The target was the HTH-type transcriptional regulator RipA from Nocardioidaceae.

Target sequence: MTGRTPAALVTKHLVEPHARSIDWHVHRKHELLWGFAGVRTVETEGIAWTLPPTAGLWVPAGVRHAGFAGAGARHYFTLVDPVRFPGQWDRPVLVAMPPVVRELLLHLRDATLSDAEREDAERAAMSLVKPVAGTGIALPTPTDPRARVVSAGLVENPADRRTTEQWAAEVGLSGRTLDRLFAGQTGMTFARWRVQARVRAAILLLADGQTATAVAHQVGYQTASAFVRAFRQTTGTTPGAYVAALRDRSPA

Starting nanobody, numbered sequentially along its chain: QLQLVESGGGLVQAGGSLRLSCTASGSTYFMGWFRQGPGKEREFVASIDVGNGTIYYADSVKGRFTISRDNAKNTLYLQMNSLKSEDTAVYYCAAISRSRFFDRLLHWGKGTRVTVSS

The predicted pose of the binder on its target:
Amino acid sequence: MTGRTPAALVTKHLVEPHARSIDWHVHRKHELLWGFAGVRTVETEGIAWTLPPTAGLWVPAGVRHAGFAGAGARHYFTLVDPVRFPGQWDRPVLVAMPPVVRELLLHLRDATLSDAEREDAERAAMSLVKPVAGTGIALPTPTDPRARVVSAGLVENPADRRTTEQWAAEVGLSGRTLDRLFAGQTGMTFARWRVQARVRAAILLLADGQTATAVAHQVGYQTASAFVRAFRQTTGTTPGAYVAALRDRSPA
Amino acid sequence: QLQLVESGGGLVQAGGSLRLSCTASGSTYFMGWFRQGPGKEREFVASIDVGNGTIYYADSVKGRFTISRDNAKNTLYLQMNSLKSEDTAVYYCAAISRSRFFDRLLHWGKGTRVTVSS
């Protein structure tokens, strides 16, 4: 239909039959990633993202990103015309994805919508996309090379029991300096960053189908109850509820 | 698993120069050099962020050492000029790579020895 107004929002469903790395790339449109089922991670400059089922990731036009999708992973992405919806963020942002937004984006996939119906639904969807502060899903990477080495070691082994002082010594720092670098460069103390890294690792292992008890031990908790407390403090929900929200009973 | 192979260490006179190499078997986000002198803790020397090209130097080597990377050979270089006796150490290559579930894995090389004689 060449004479009609082009769609400002285009939503596609991606199903990954095999595990796949997604190389660094960029779009001329804004991209909203949402509706994750299975293992899916996203990386932007300096931040690793793990998306909860109630959130999306807004990646502004021109921002480089990469990621990983596990076998059987499914998600939606919505490309947004930056001329019609310029947006207010120059950096990636976690956004709320309430049911009404998700249903509007799915509704917009109907090719029989009139231009007026489409434009009204597009405006409604975009007006309801709001940033979500304080989620435990983003894992910022420190910029100081010594702190980066420590952070990579904790990602490699989330169960690592070295103290702040022991980790600092590995890279020629005092514990006080390491904690200051983490606080200044990630917005959280080393101890809080470790909990966040452990919970992020836990989310990925749960999404891969491992039990909460097995995951708790793999990410460094002695008891399931300690794990559940850390997980809830970070994500706002229990591991069981989180897994239920991630999983879909689709026959696939 | 990512493999790191360092080379280029040796004996050199104070004021002299040496070039270290570290070849990675796969893709990295970060590569850098740390060193450990006799009776000392490991300390940072220099690094490069492979993605954005940002380079850091420790204050003790700034102006004397130059880090660079050959993307085609997947190799990190450390050009060490105006060497001093306090530069005597085992030099370790460090790299951060991506994995399936954890996007950043730390790798260390086995080290290459640099001895600066007076």

Every structure and binding effect described here came from computation rather than experiment.

## Mutant 1: F30→L, G51→D, R104→L

This triple-mutant form of the binder was predicted to grip the target far less tightly, so the starting design remained the running best. Binder F30 had rested against target P145, R148 and V149, binder G51 had grazed target R64, and binder R104 had hydrogen-bonded to target T141. The mutant could not be placed reliably on the target, and no single mutation could be blamed.

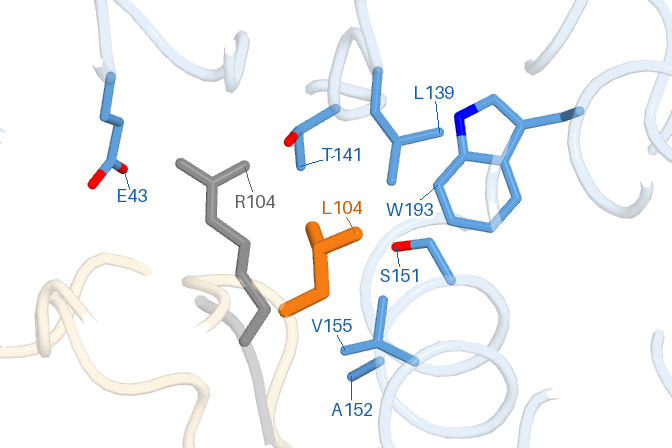
R104→L, with the old side chain in gray, the new one in orange, and target residues including E43, T141 and V155 in blue. Only one of the repeated predictions is pictured each time, with dashes for its possible hydrogen bonds; the description keeps to bonds found in a majority of the models.

## Mutant 2: D49→E

The binding outlook for D49→E was likely negative, and the mutation was dropped. Binder D49 had formed a salt bridge with target R148. Glutamate keeps the charge but reaches one carbon farther, which may have suited this arrangement poorly. With no dependable model of the complex, that remained a guess.

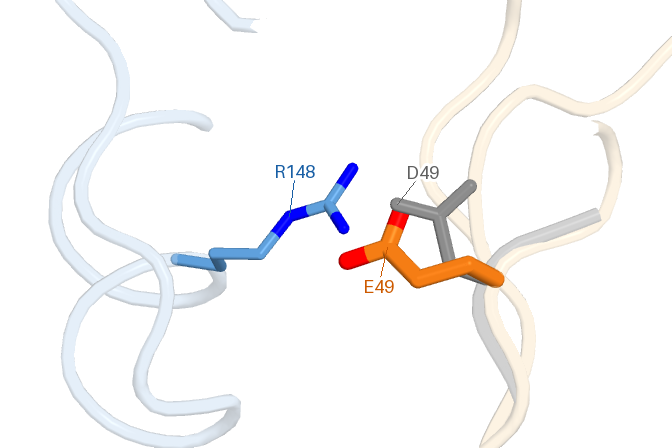
D49→E beside target R148, with the mutant laid onto the earlier design's pose.

## Mutant 3: R100→L

Let's talk about R100→L. It was predicted to help binding and became the running best. Binder R100 had leaned on target F68 and formed a salt bridge with target D208. Leucine gave up the bridge but kept the F68 contact, plausibly because a nonpolar side chain suits an aromatic neighbor.

Nearby, binder F101, F102 and R104 gained contacts with target L204, L205 and E156, respectively. Some other interactions vanished, including the salt bridge from binder D103 to target R200.

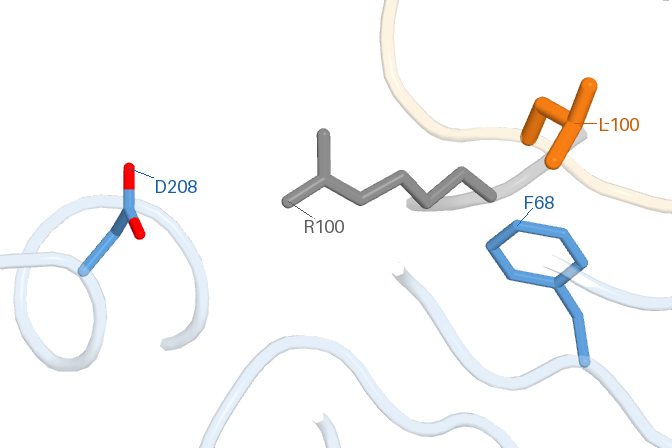
R100→L with target F68 and D208.

## Mutant 4: Y29→D, D49→E, F101→R

The form carrying these mutations gripped the target more tightly in the prediction, and all three were carried forward. Binder position 101 traded contacts with target R200 and L204 for one with target V39. Binder E49 kept the salt bridge to target R148 and also lay against that residue. Binder D29 lost the tyrosine's hydrogen bond and packing with target E43, leaving two negative charges close together.

These contacts did not readily explain the gain. Still, D49→E, unfavorable alone in an earlier background, was now part of a better design.

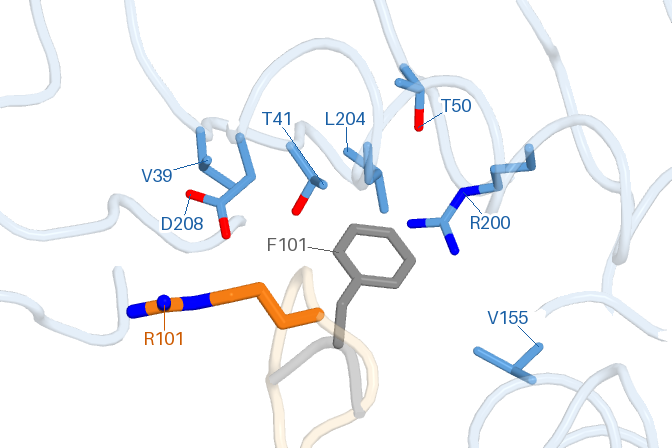
F101→R among target residues including V39, R200, L204 and D208.

## Mutant 5: S99→G, D103→E, R104→Y, L105→R

For this set, the computed outlook was positive, making it the new running best. Binder position 104 left target E156, and its new tyrosine hydrogen-bonded to target E43 and touched V155. Binder R105 stayed against target E156, an acidic partner suited to its charge. Binder position 99 had no lasting contact before or after, and 103 only skimmed the target.

The binder also shifted, bringing its F102 onto target T41 and V42 and giving its R101 a backbone hydrogen bond to target R200. The credit belonged to the set as a whole.

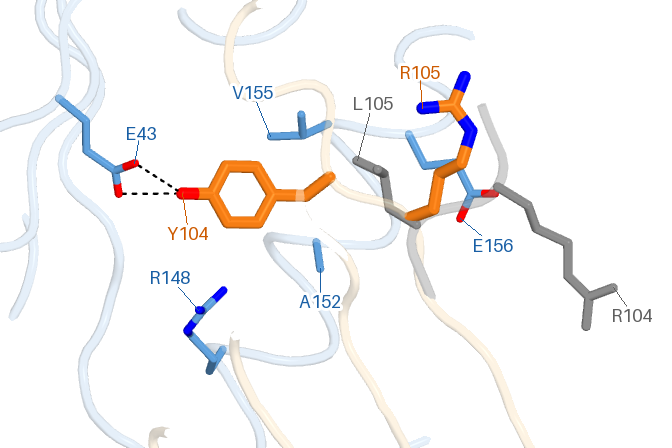
R104→Y and L105→R near target E43, V155 and E156, with the old binder laid onto the new pose.

## Mutant 6: Y104→N

Consider Y104→N. It was predicted to hurt binding badly and was discarded. Binder Y104 had reached target E43 and V155, whereas asparagine merely brushed target E156. Binder R101 also lost its hold on target F68 and L204. Asparagine can form hydrogen bonds, but it probably lacked the reach and broad ring that tyrosine offered here.

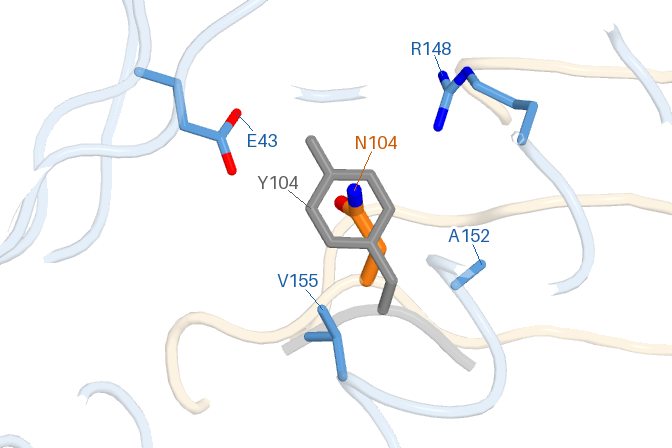
Y104→N with target E43, R148, A152 and V155.

## Mutant 7: R105→L

The R105→L form was predicted to hold the target less tightly, so arginine stayed. Both side chains touched target E156, but leucine could not complement its negative charge. Binder R101 also lost its contacts with target R200 and L204. This lone reversal suggested that arginine was contributing, perhaps through charge or by steadying the loop.

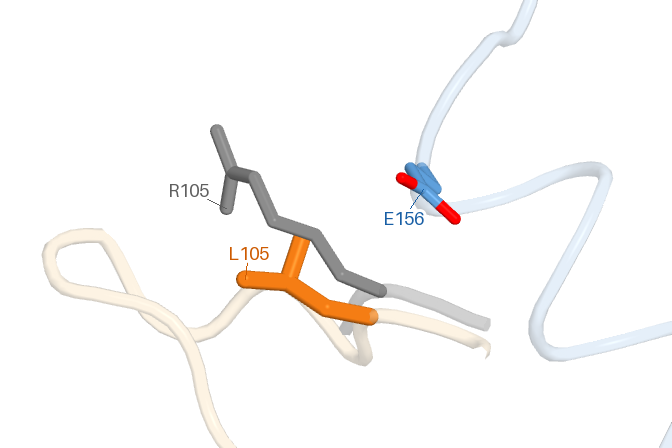
R105→L beside target E156.

## Mutant 8: D29→G, F30→Y, Y56→V, F102→Y

The predicted outlook for this combination was strongly negative, and none of it was kept. Binder F102 had lain across target strand residues T41, V42, E43, A66 and G67, while tyrosine only grazed target V155. Its extra hydroxyl may have been hard to accommodate on those strands.

Binder V56 still touched target P145 but lost the hydrogen bond to the backbone of target T143. Binder Y30 kept phenylalanine's partners, and G29 lost only a faint contact with target R148. Position 102 was a plausible culprit, though it was not changed alone.

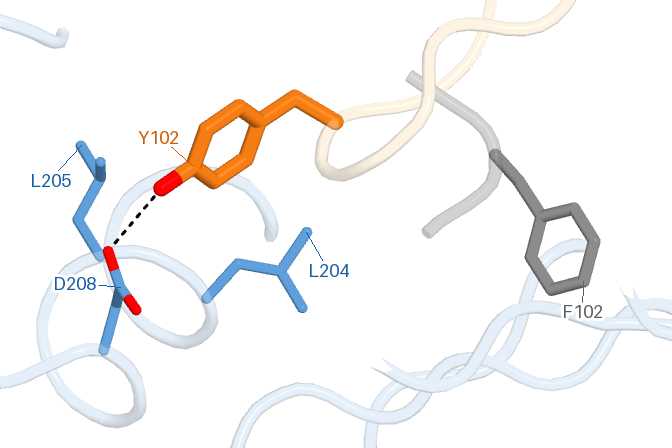
F102→Y with target L204, L205 and D208, the old binder laid onto the new pose.

## Mutant 9: D29→A

Let's turn to D29→A. It helped predicted binding and was adopted into the running best. Both residues made only glancing contact with target R148, so the local picture explained little. Removing a negative charge that had earlier sat near target E43 may have helped.

Elsewhere, binder F102 gained target F68, and binder L106 settled against target A152, forming a backbone-to-backbone hydrogen bond there while losing its bond to target E156.

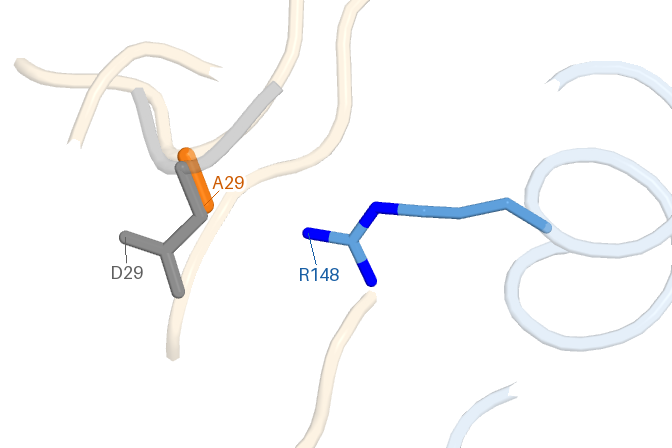
D29→A beside target R148.

## Mutant 10: R101→Q

The R101→Q form had a far weaker modelled grip and was set aside. By now, binder R101 lay against target T41, F68 and L204, made a backbone hydrogen bond to target R200 and formed a salt bridge with target D208. Glutamine retained only the F68 contact. Shorter and uncharged, it apparently could not span the target's strands and helix in the same way.

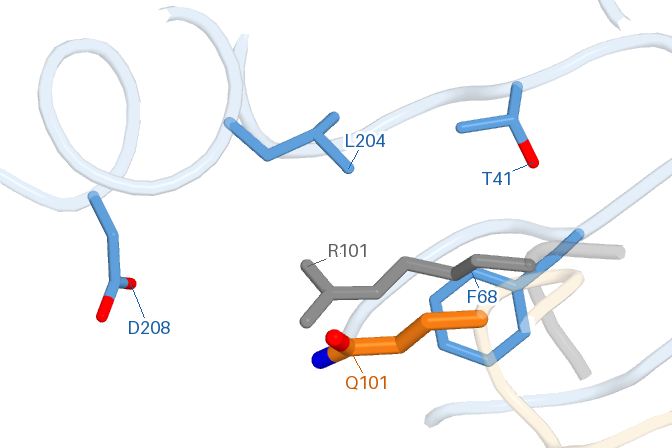
R101→Q with target T41, F68, L204 and D208.

## Mutant 11: F30→V, Y56→T, R105→L

Here the computed binding outlook was sharply negative, leaving the running best unchanged. Binder F30 had covered target P145, R148 and V149, with binder Y56 also on P145. Binder R105 had touched target V155 and formed a salt bridge with E156. Losing two rings and a charge could have weakened both patches, but no trustworthy pose emerged to show how.

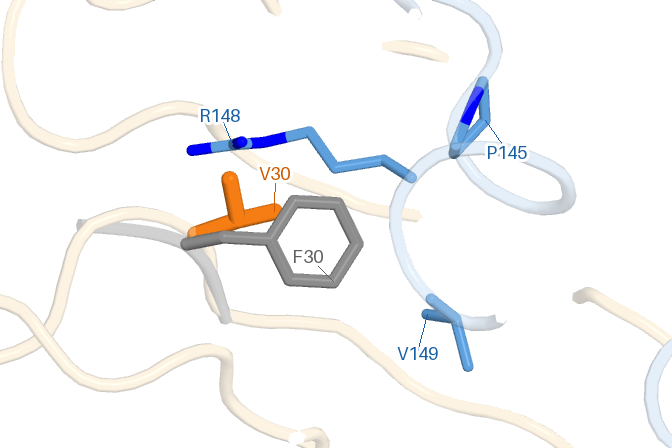
F30→V with target P145, R148 and V149, the mutant laid onto the earlier design's pose.

## Mutant 12: Y104→R

Let's look at Y104→R. It was predicted to damage binding severely, so tyrosine stayed. Binder Y104 had rested against target E43 and hydrogen-bonded to it. Arginine might seem a natural partner for glutamate, and it had occupied this position at the start, yet the mutant had no reliable placement. Tyrosine's shape may have mattered more than an opposite charge in the remodelled loop.

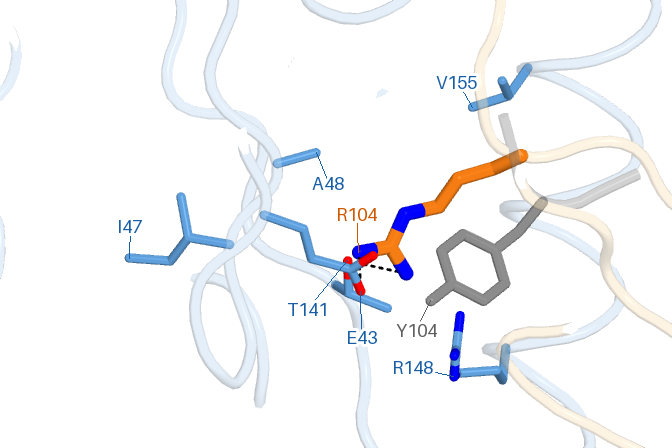
Y104→R among target residues including E43, R148 and V155.

## Mutant 13: F102→Y, Y104→P, L106→G

This form of the binder was expected to grip far less tightly and was not retained. Binder position 102 left the target's strands for target L205. Binder P104 lost target E43, and G106 lost leucine's contacts with target V149, A152 and G153. Both just skimmed target E156.

The pose shifted, and binder R98 swapped its salt bridge from target E43 to D23. Proline restricts a backbone and glycine loosens it, so altered loop shape may have compounded the lost contacts.

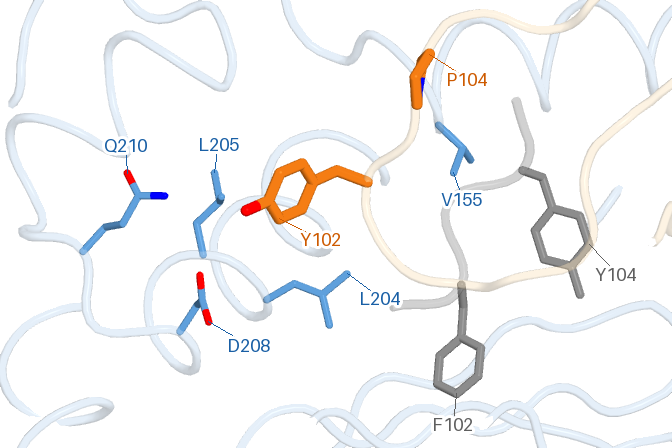
F102→Y and Y104→P near target V155, L204 and L205, with the old binder laid onto the new pose.

## Mutant 14: R98→Y

The outlook for R98→Y was a large predicted loss of binding, and arginine was kept. Binder R98 had formed a salt bridge with target E43. Tyrosine still touched and hydrogen-bonded to that glutamate, but a neutral partner was apparently no substitute. The effect also spread to binder R101, which lost target T41, F68 and R200.

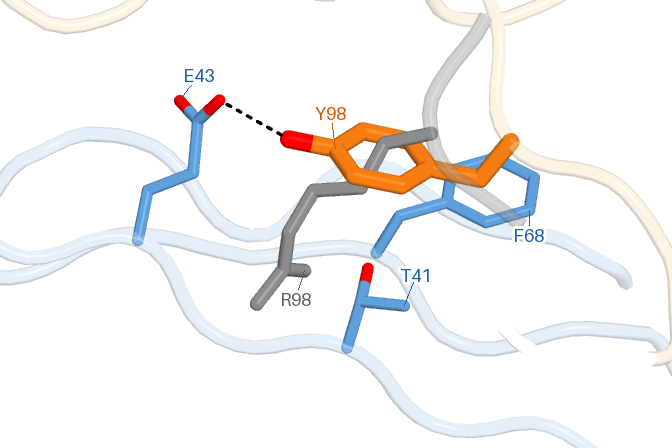
R98→Y with target T41, E43 and F68, the old binder laid onto the new pose.

## Mutant 15: R101→F

Let's talk about R101→F. It hurt predicted binding greatly and was rejected. Restoring the binder's original phenylalanine preserved contact with target T41 and L204, but lost target F68, the backbone hydrogen bond to R200 and the salt bridge to D208. Together with the glutamine result, this suggested that the loop now relied on both length and positive charge here.

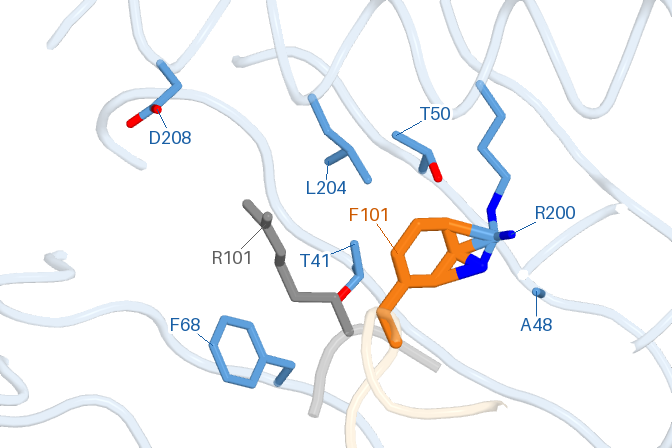
R101→F among target residues including T41, F68, L204 and D208.

## Mutant 16: Y56→I

The Y56→I form was computed to grip less tightly, so tyrosine remained. Both binder residues sat against target P145, and binder F34 even gained a contact with target R146, so the contacts did not explain the loss. A flat aromatic ring may simply have fitted proline better than a branched side chain did.

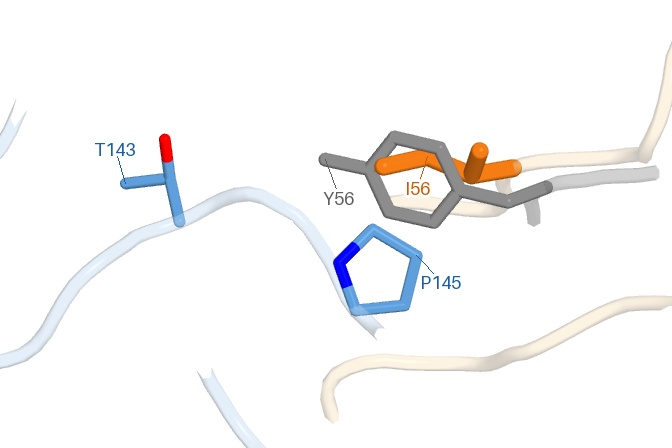
Y56→I with target T143 and P145.

## The overall best

Mutant 9 was the best design, with far better predicted binding than the start and a confidently modelled interface. It carried Y29→A, D49→E, S99→G, R100→L, F101→R, D103→E, R104→Y and L105→R.

Final sequence: QLQLVESGGGLVQAGGSLRLSCTASGSTAFMGWFRQGPGKEREFVASIEVGNGTIYYADSVKGRFTISRDNAKNTLYLQMNSLKSEDTAVYYCAAISRGLRFEYRLHWGKGTRVTVSS

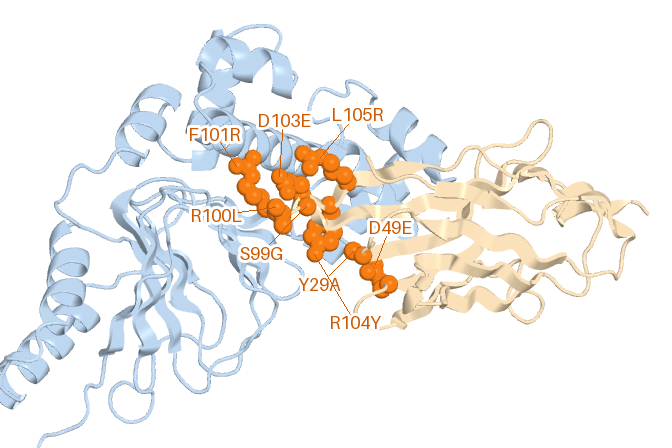
The final complex, with the target in pale blue, the binder in pale orange and side chains that differ from the start as orange spheres.

## What this target wants

The predictions favored a binder loop at positions 98 to 106 that combined well-placed positive charges with close packing. Arginines at binder 98, 101 and 105 met target E43, D208 and E156, respectively, and replacing any one weakened predicted binding. Binder 100, however, did better with leucine against target F68. The favored loop also laid F102 across the target's strands, Y104 against target E43 and L106 along the target helix at A152, although 102 and 106 were only changed alongside other positions.

Outside that loop, the best model placed binder aromatics F30, F34, F44 and Y56 around the target helix from P145 to V149, with an acidic residue at binder 49 facing target R148. Alanine was preferred to aspartate at binder 29.

Once this interface had formed, the predictions argued against neutral replacements for the three arginines, against swapping out the tyrosines at binder 56 and 104, and against combinations that shrank binder F30 or added a hydroxyl to F102.